Target sequence, a YbaB/EbfC DNA-binding family protein from Tsukamurella: MGNPDADKIRQEAEQRIADRPNMVLEGDPIEELAKSHDRHAARLKVIVRSLSEVGRTNYLGDTVEGRAATFNIGVAVHDHEQSVVQNFNREIAEAEMIAAALRQIAKDLGDTELENAEGIGLVRW

Starting sequence of the 71-residue minibinder: QSLLEVFESAYATIPLTKKGIKRIFEFFLSQLKRMVEEEKASDSPSKEGKYFFILNTKPLISEYEIIIAKM

Predicted starting complex, target first:
């Protein structure tokens, strides 16, 4: 059971979104993909932040065994070179490097098109 | 093999033109899709690692598909 006015408002908003021209068609597709890799890196950074407290508090008992287990969880999550966080950090760095490479490609293509415009016909998107 | 190495290999072999760049992106997209399918089929004991890889890679695939279709 829905509110007919609310359904109509939602449907009209969805139609306006669907009818809106896609700004990517008139933008720089290379820069948009660089931004996609930036968003990928940003999502991974959120996951890394959510792990910041794992292995920091001992929930396993105030014994030698419980303290040792808590320390080992912290190493496996944060400190080992193949830890969960270090693996994400490598993926973050990779996404950022791909974004930088894409922006360099966009610059190189733009320089080539400028040289063509000065000498011969234009190659444009 | 890392995604960066896949990308740089394709870039090194294809001319810097609008058509060449589209082909680089199509190749990279095909590799992203292959990596997701390989991860789904993997015998990996870590379901969390598999889940995070697939979940974080799918938006990137969708964005590549959208951009390539408009090029």
């Amino acid at each position: 059971m829905g509110n007919p006015d609310a359904d109509k408002i939602r449907q009209e908003a969805e139609q306006r979104i669907a009818d809106r021209p896609n700004m990517v068609l008139e933008g720089d597709p290379i820069e948009e993909l660089a931004k996609s890799h930036d968003r990928h890196a940003a999502r991974l950074k959120v996951i890394v932040r959510s792990l910041s407290e794992v292995g920091r508090t001992n929930y396993l008992g105030d014994t030698v065994e419980g303290r040792a287990a808590t320390f080992n969880i912290g190493v496996a999550v944060h400190d080992h070179e193949q830890s969960v966080v270090q693996n994400f950090n490598r993926e973050i760095a990779e996404a950022e490097m791909i974004a930088a490479a894409l922006r360099q490609i966009a610059k190189d293509l733009g320089d080539t098109e400028l040289e063509n415009a000065e000498g011969i016909g234009l190659v444009r998107w | 093999q890392s995604l960066l190495e896949v990308f740089e290999s394709a870039y090194a072999t294809i001319p810097l033109t609008k058509k060449g760049i589209k082909r680089i992106f199509e190749f990279f997209l095909s590799q992203l899709k292959r990596m997701v399918e390989e991860e789904k089929a993997s015998d990996s004991p870590s379901k969390e690692g598999k889940y995070f890889f697939i979940l974080n890679t799918k938006p990137l695939i969708s964005e590549y598909e959208i951009i390539i279709a408009k090029m």

The site lay mainly along two helical stretches of the target, from Pro29 to Ile47 and from Val84 to Leu109. It combined nonpolar side chains, such as Leu33, Ile98, Leu102 and Ile105, with polar and charged ones, including Ser36, His37, Arg39, Arg43 and Glu94. The binder's first helix sat against the later stretch, its third helix ran mostly along the earlier one, and its second helix touched both. All structures and binding effects here were computed rather than measured.

The first trial made the change Y11L in the starting design, and modeling suggested a large gain in affinity. Tyr11, in the binder's first helix, had rested against the target's Ile105, and leucine kept that partner. Around it, binder Phe7 traded target Ile105 for Ile98, binder Leu16 picked up Ile105, and the backbones of binder Leu3 and Leu4 lost their hydrogen bonds to target Glu94. A smaller side chain without a hydroxyl may have let the helix settle more comfortably on this nonpolar patch. The variant became the current lead, and Y11L was carried forward.

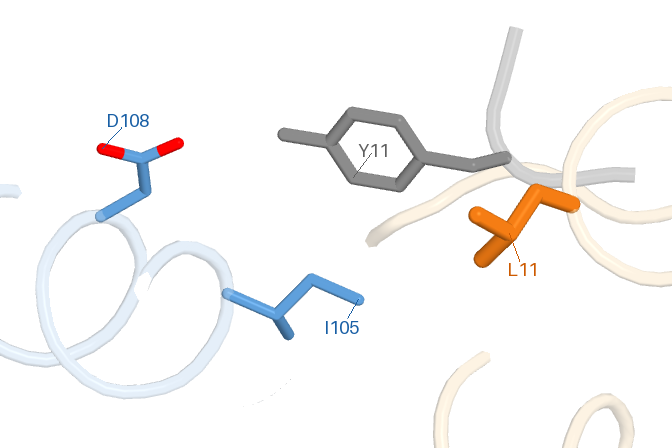
Y11L beside target Ile105 and Asp108, with the old side chain in gray, the new one in orange and the target's residues in blue. Here and below, any dashes link polar atoms that lie close in one sampled model; a bond that most other predictions lack is treated as absent in the text.

The E63W variant was predicted to associate far less readily than the current lead. Glu63, in the binder's third helix, had lain against target Ser36, hydrogen bonded to it and formed a salt bridge with target Arg39. Tryptophan is bulkier and has no negative charge to offer an arginine. The variant could not be placed reliably on the target, so the loss of this polar pairing is only a likely explanation.

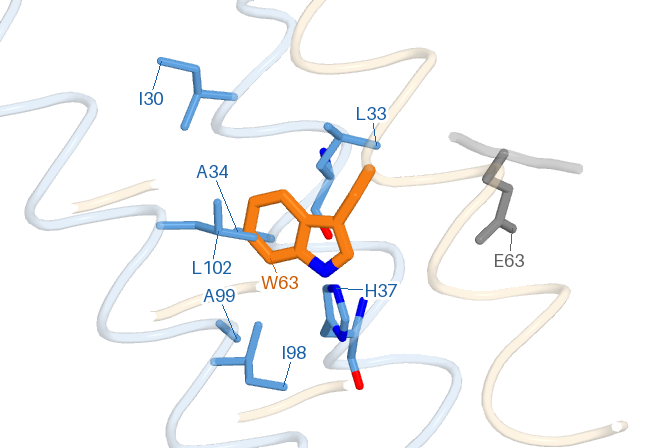
E63W overlaid on the earlier design's pose, with target residues including Leu33, His37, Ile98 and Leu102.

With L60H in place, computed binding was much weaker than for the current lead. The binder's Leu60, a turn away from Glu63, had nestled against target Ser36 and His37. No dependable pose emerged with histidine. Although both target partners are polar, they also present surfaces for close packing, which leucine may have matched better than a flat, polar ring.

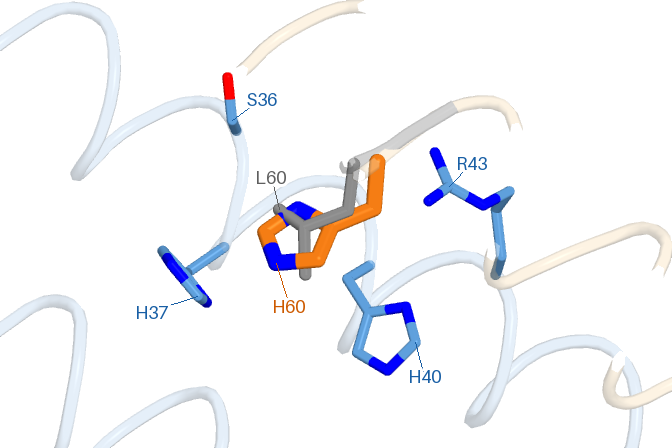
L60H superimposed on the earlier pose, near target Ser36, His37, His40 and Arg43.

Modeling of F7A suggested that the binder lost a great deal of affinity. From the binder's first helix, Phe7 had covered a hydrophobic cluster made of target Ile98, Ala101 and Leu102. The variant's position was uncertain, but alanine's methyl group could hardly span the same area, and probably left much of it uncovered.

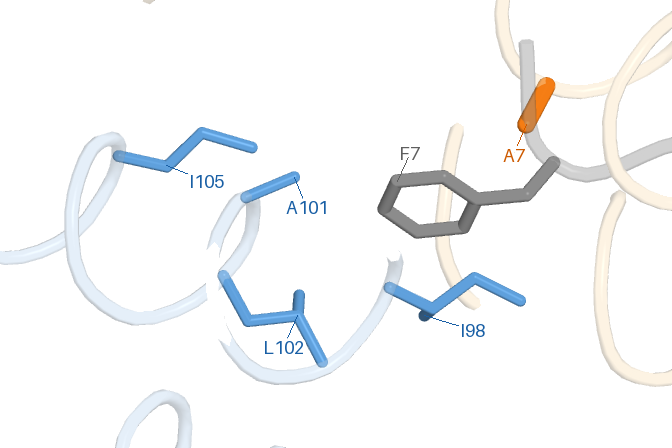
F7A laid onto the earlier pose, facing target Ile98, Ala101, Leu102 and Ile105.

The L60A variant was expected to bind far less readily than the current lead. Alanine is nonpolar and well suited to a helix, but it lacks the reach that had brought binder Leu60 up to target Ser36 and His37. There was no trustworthy complex to inspect, though the result hinted that nonpolar character alone was insufficient here.

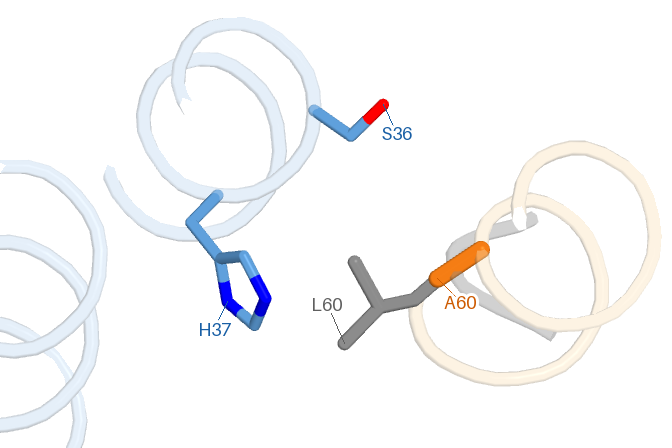
L60A placed on the earlier pose, opposite target Ser36 and His37.

With S2K, predicted binding fell far below that of the current lead. Ser2, in the loop before the binder's first helix, had hydrogen bonded to target Glu94. Lysine bonded to Glu94 through its backbone instead and formed no salt bridge, despite the opposite charges. The backbones of binder Leu3 and Leu4 also bonded to Glu94, and binder Ile21 met target Ile105. These additions did not make up the difference, which suggests that serine's short hydroxyl side chain was particularly useful at this spot.

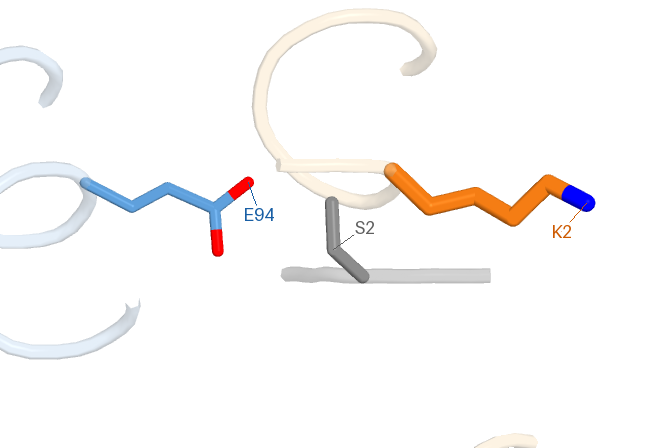
S2K shown with target Glu94.

Upon F28K, the models indicated a steep loss of affinity. Phe28, in the binder's second helix, had leaned on target His37, and the lysine variant had no well-defined binding mode. One plausible cause was the cost of putting a charge in a partly sheltered position, where it would have to give up surrounding water.

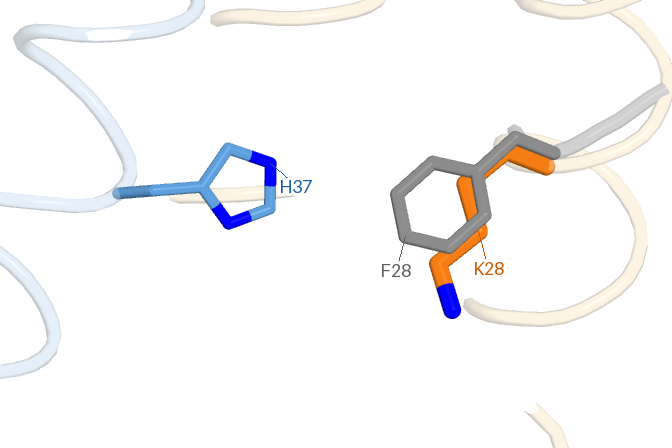
F28K overlaid on the earlier pose, beside target His37.

The L4V variant associated far less readily than the current lead in the predictions. Binder Leu4, early in the first helix, had touched target Glu94 and Met97. Valine kept both and added Ile98, but binder Ser2 lost its hydrogen bond to Glu94, and binder Leu16 parted from target Ile105. Valine is shorter, branches next to the backbone and is less comfortable in a helix, so it may have disturbed how this end of the binder sat.

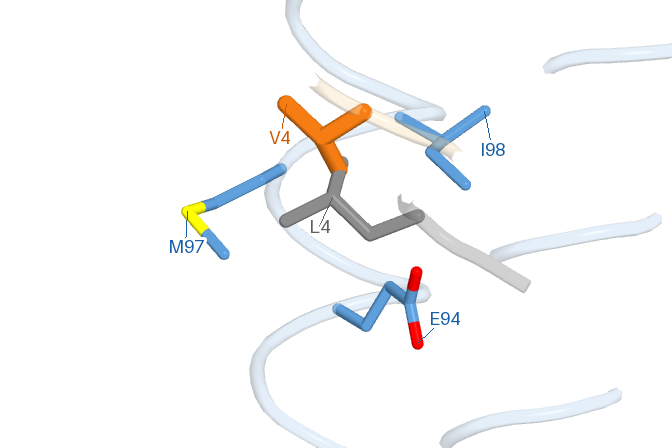
L4V with target Glu94, Met97 and Ile98.

With N56W in place, modeled binding was weaker than for the current lead. Asn56, in the binder's third helix, had contacted target Leu44 and made backbone hydrogen bonds to His40 and Arg43. Tryptophan kept the His40 bond, lost the Arg43 bond and spread across Arg43, Leu44 and Ile47, while binder Phe52 lost its hold on Ile47. Elsewhere, binder Leu60 reached target His40, and the backbone of binder Leu4 bonded to target Glu94. The large ring may partly have taken over surface that a neighbor already covered.

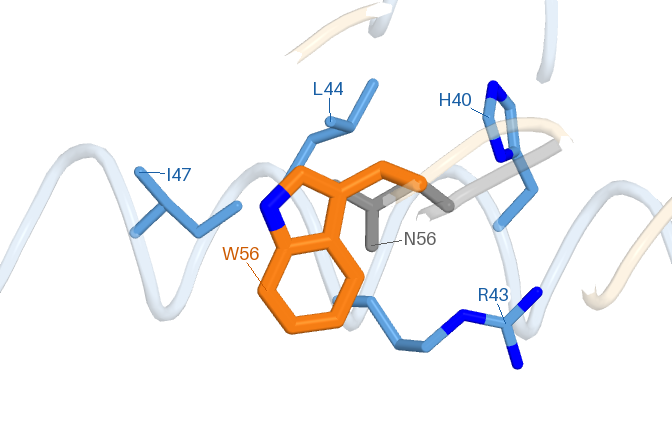
N56W among target His40, Arg43, Leu44 and Ile47.

For L60F, modeling pointed to a large drop in affinity. Phenylalanine preserved the hydrophobic character of binder Leu60, yet no reliable complex was found. Its wider, rigid ring may have been a poor fit for the space beside target Ser36 and His37.

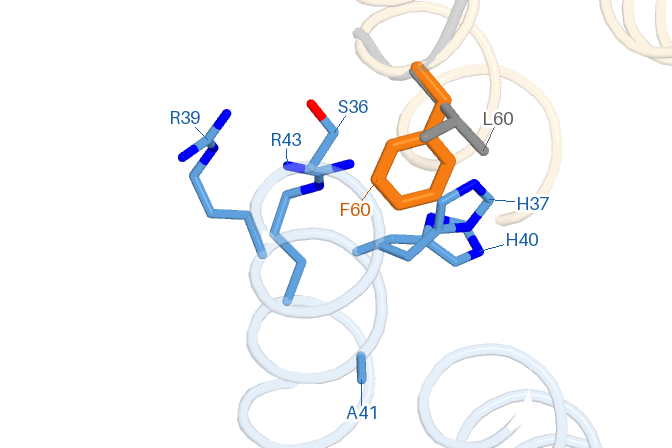
L60F superimposed on the earlier pose, with target residues including Ser36, His37, Arg39 and His40.

The M71Y variant was predicted to bind less readily than the current lead. Met71, at the binder's C terminus, had touched target Pro29. Tyrosine retained that contact, extended to target Val24, Leu25 and Glu26, and hydrogen bonded to the Glu26 backbone. The contacts do not explain the decline, since the broader footprint would ordinarily look favorable.

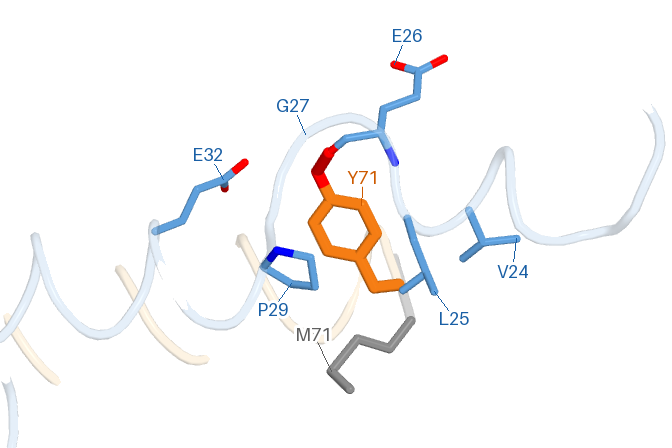
M71Y alongside target Val24, Leu25, Glu26 and Pro29.

With K70F, computed binding was weaker than for the current lead. Lys70, at the end of the binder's third helix, had only grazed target Leu25. Phenylalanine instead met target Glu14 and Ile17, outside the main site, while binder Phe7 lost contact with target Ala101. The peripheral packing may have come at some cost to the central fit.

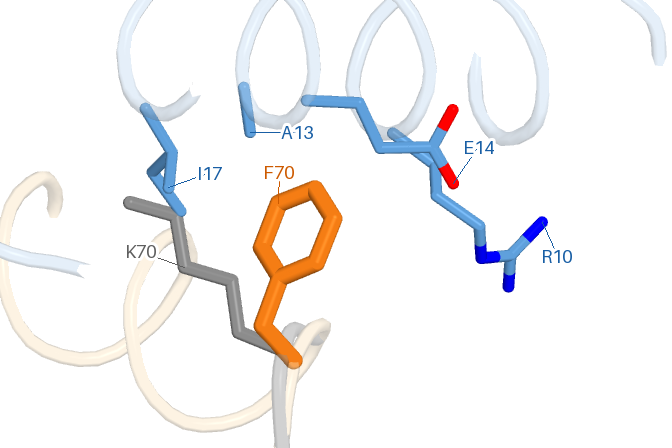
K70F with the old binder laid onto the new pose, near target Arg10, Ala13, Glu14 and Ile17.

Modeling suggested that S2H cost the binder much of its affinity. Where binder Ser2 had hydrogen bonded to target Glu94, histidine scarcely reached it. Binder Leu4 also let go of Glu94, and other contacts rearranged: binder Phe7 exchanged target Ile98 for Ile105, binder Leu16 left Ile105, and binder Ile21 and Phe28 gained target Leu109 and Ile98, respectively. As with lysine, losing the serine hydroxyl was a likely contributor.

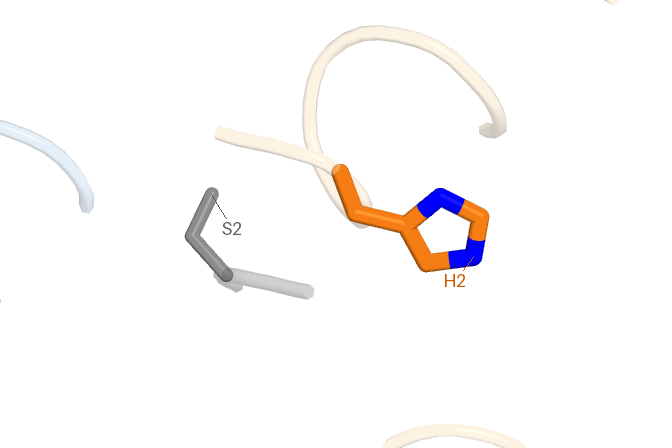
S2H with the old binder laid onto the new pose and no target residue near enough to draw.

The L60S variant was expected to associate much less readily than the current lead. Serine could in principle hydrogen bond to target Ser36 or His37, the partners of binder Leu60, but no convincing pose appeared. Taken with histidine, alanine and phenylalanine, this suggested that the position depended on leucine's combination of size, shape and hydrophobicity.

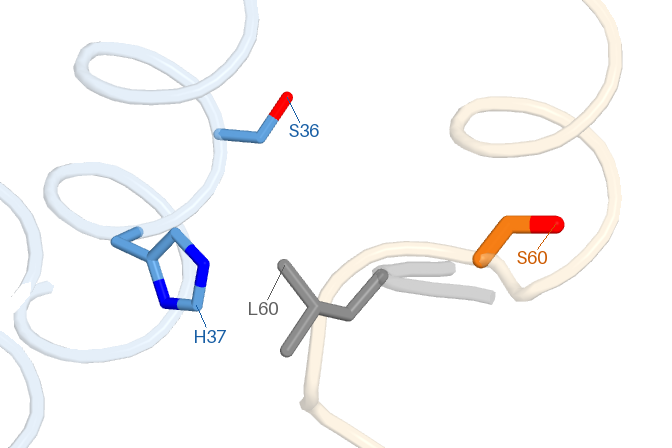
L60S placed on the earlier pose, next to target Ser36 and His37.

With F28M in place, predicted binding was stronger than for the current lead. Binder Phe28 had rested on target His37, whereas methionine made no consistent contact with the target. The pose shifted, bringing binder Leu3 onto target Ile98 and binder Leu60 onto target His40, while binder Leu16 lost target Ile105. The benefit was probably indirect: a flexible side chain, uncharged unlike lysine, may have allowed the helices to seat better. This variant, carrying Y11L+F28M, became the current lead.

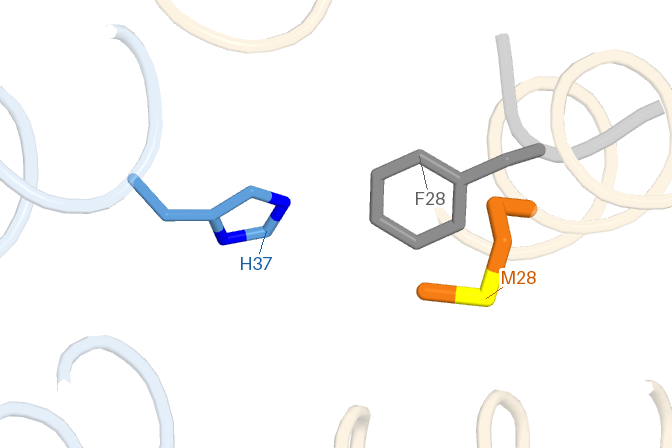
F28M shown with target His37.

Upon P59Q, the binder gained affinity in the models. Pro59, in the binder's third helix, had lain against target Arg43, and glutamine did the same. Binder Asn56 gained a hydrogen bond to Arg43 and lost its backbone bond to target His40, while binder Leu4 and Phe7 added target Ile98 and Ile105, respectively. Proline lacks the backbone amide hydrogen that a helix normally uses, so replacing it may have made the helix more regular and positioned its neighbors better. The change was kept.

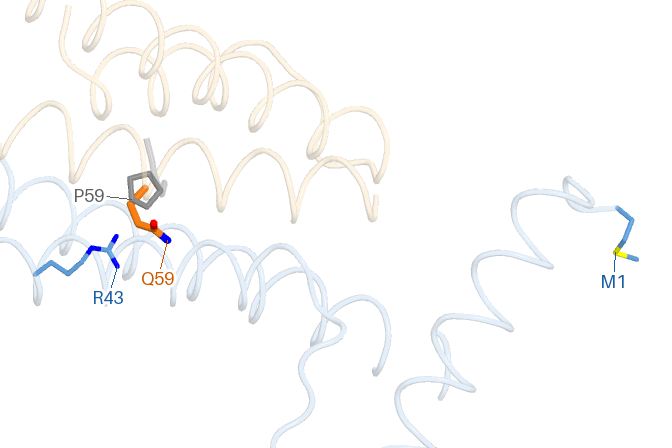
P59Q with target Met1 and Arg43.

The best design overall carried Y11L+F28M+P59Q and was predicted to bind far better than the starting design, with a confidently modeled interface.

Its sequence: QSLLEVFESALATIPLTKKGIKRIFEFMLSQLKRMVEEEKASDSPSKEGKYFFILNTKQLISEYEIIIAKM

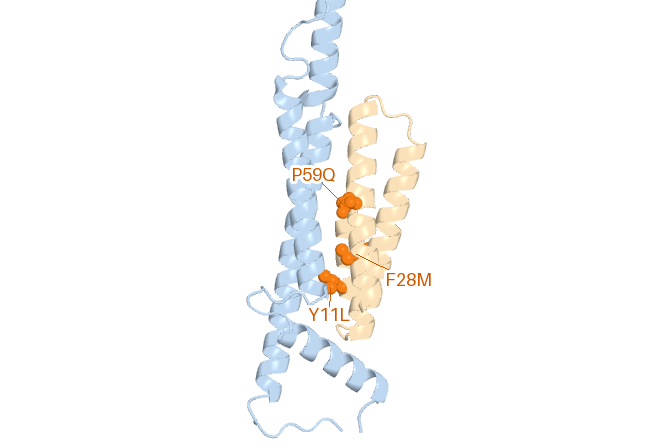
The whole final complex, with the target in pale blue, the binder in pale orange and the Y11L, F28M and P59Q side chains as orange spheres.

Against this target, the predictions favored well-fitted nonpolar coverage of the patch around Met97, Ile98, Ala101, Leu102 and Ile105. The binder supplied it with a large ring at Phe7 and leucines at positions 3, 4 and 11, next to a small hydrogen bond donor, Ser2, for target Glu94. Along the other target helix, they favored leucine at binder position 60 against Ser36, His37 and His40, and an acidic residue at binder position 63 for Ser36, Arg39 and Arg43. Binder Asn56 and Gln59 suited the area around target Arg43, and flexible, uncharged methionine was preferred at binder position 28. The binder's Ile21, Phe25, Phe52, Phe53, Tyr64 and Ile67 also contributed contacts, although no trial tested them.

The predictions disfavored shrinking binder Phe7 or Leu4, giving up the polar partnerships of Ser2 or Glu63, putting lysine at position 28, and every replacement tried for Leu60. They also argued against aromatic side chains at binder positions 56, 70 and 71, each of which reached more of the target yet weakened the modeled binding.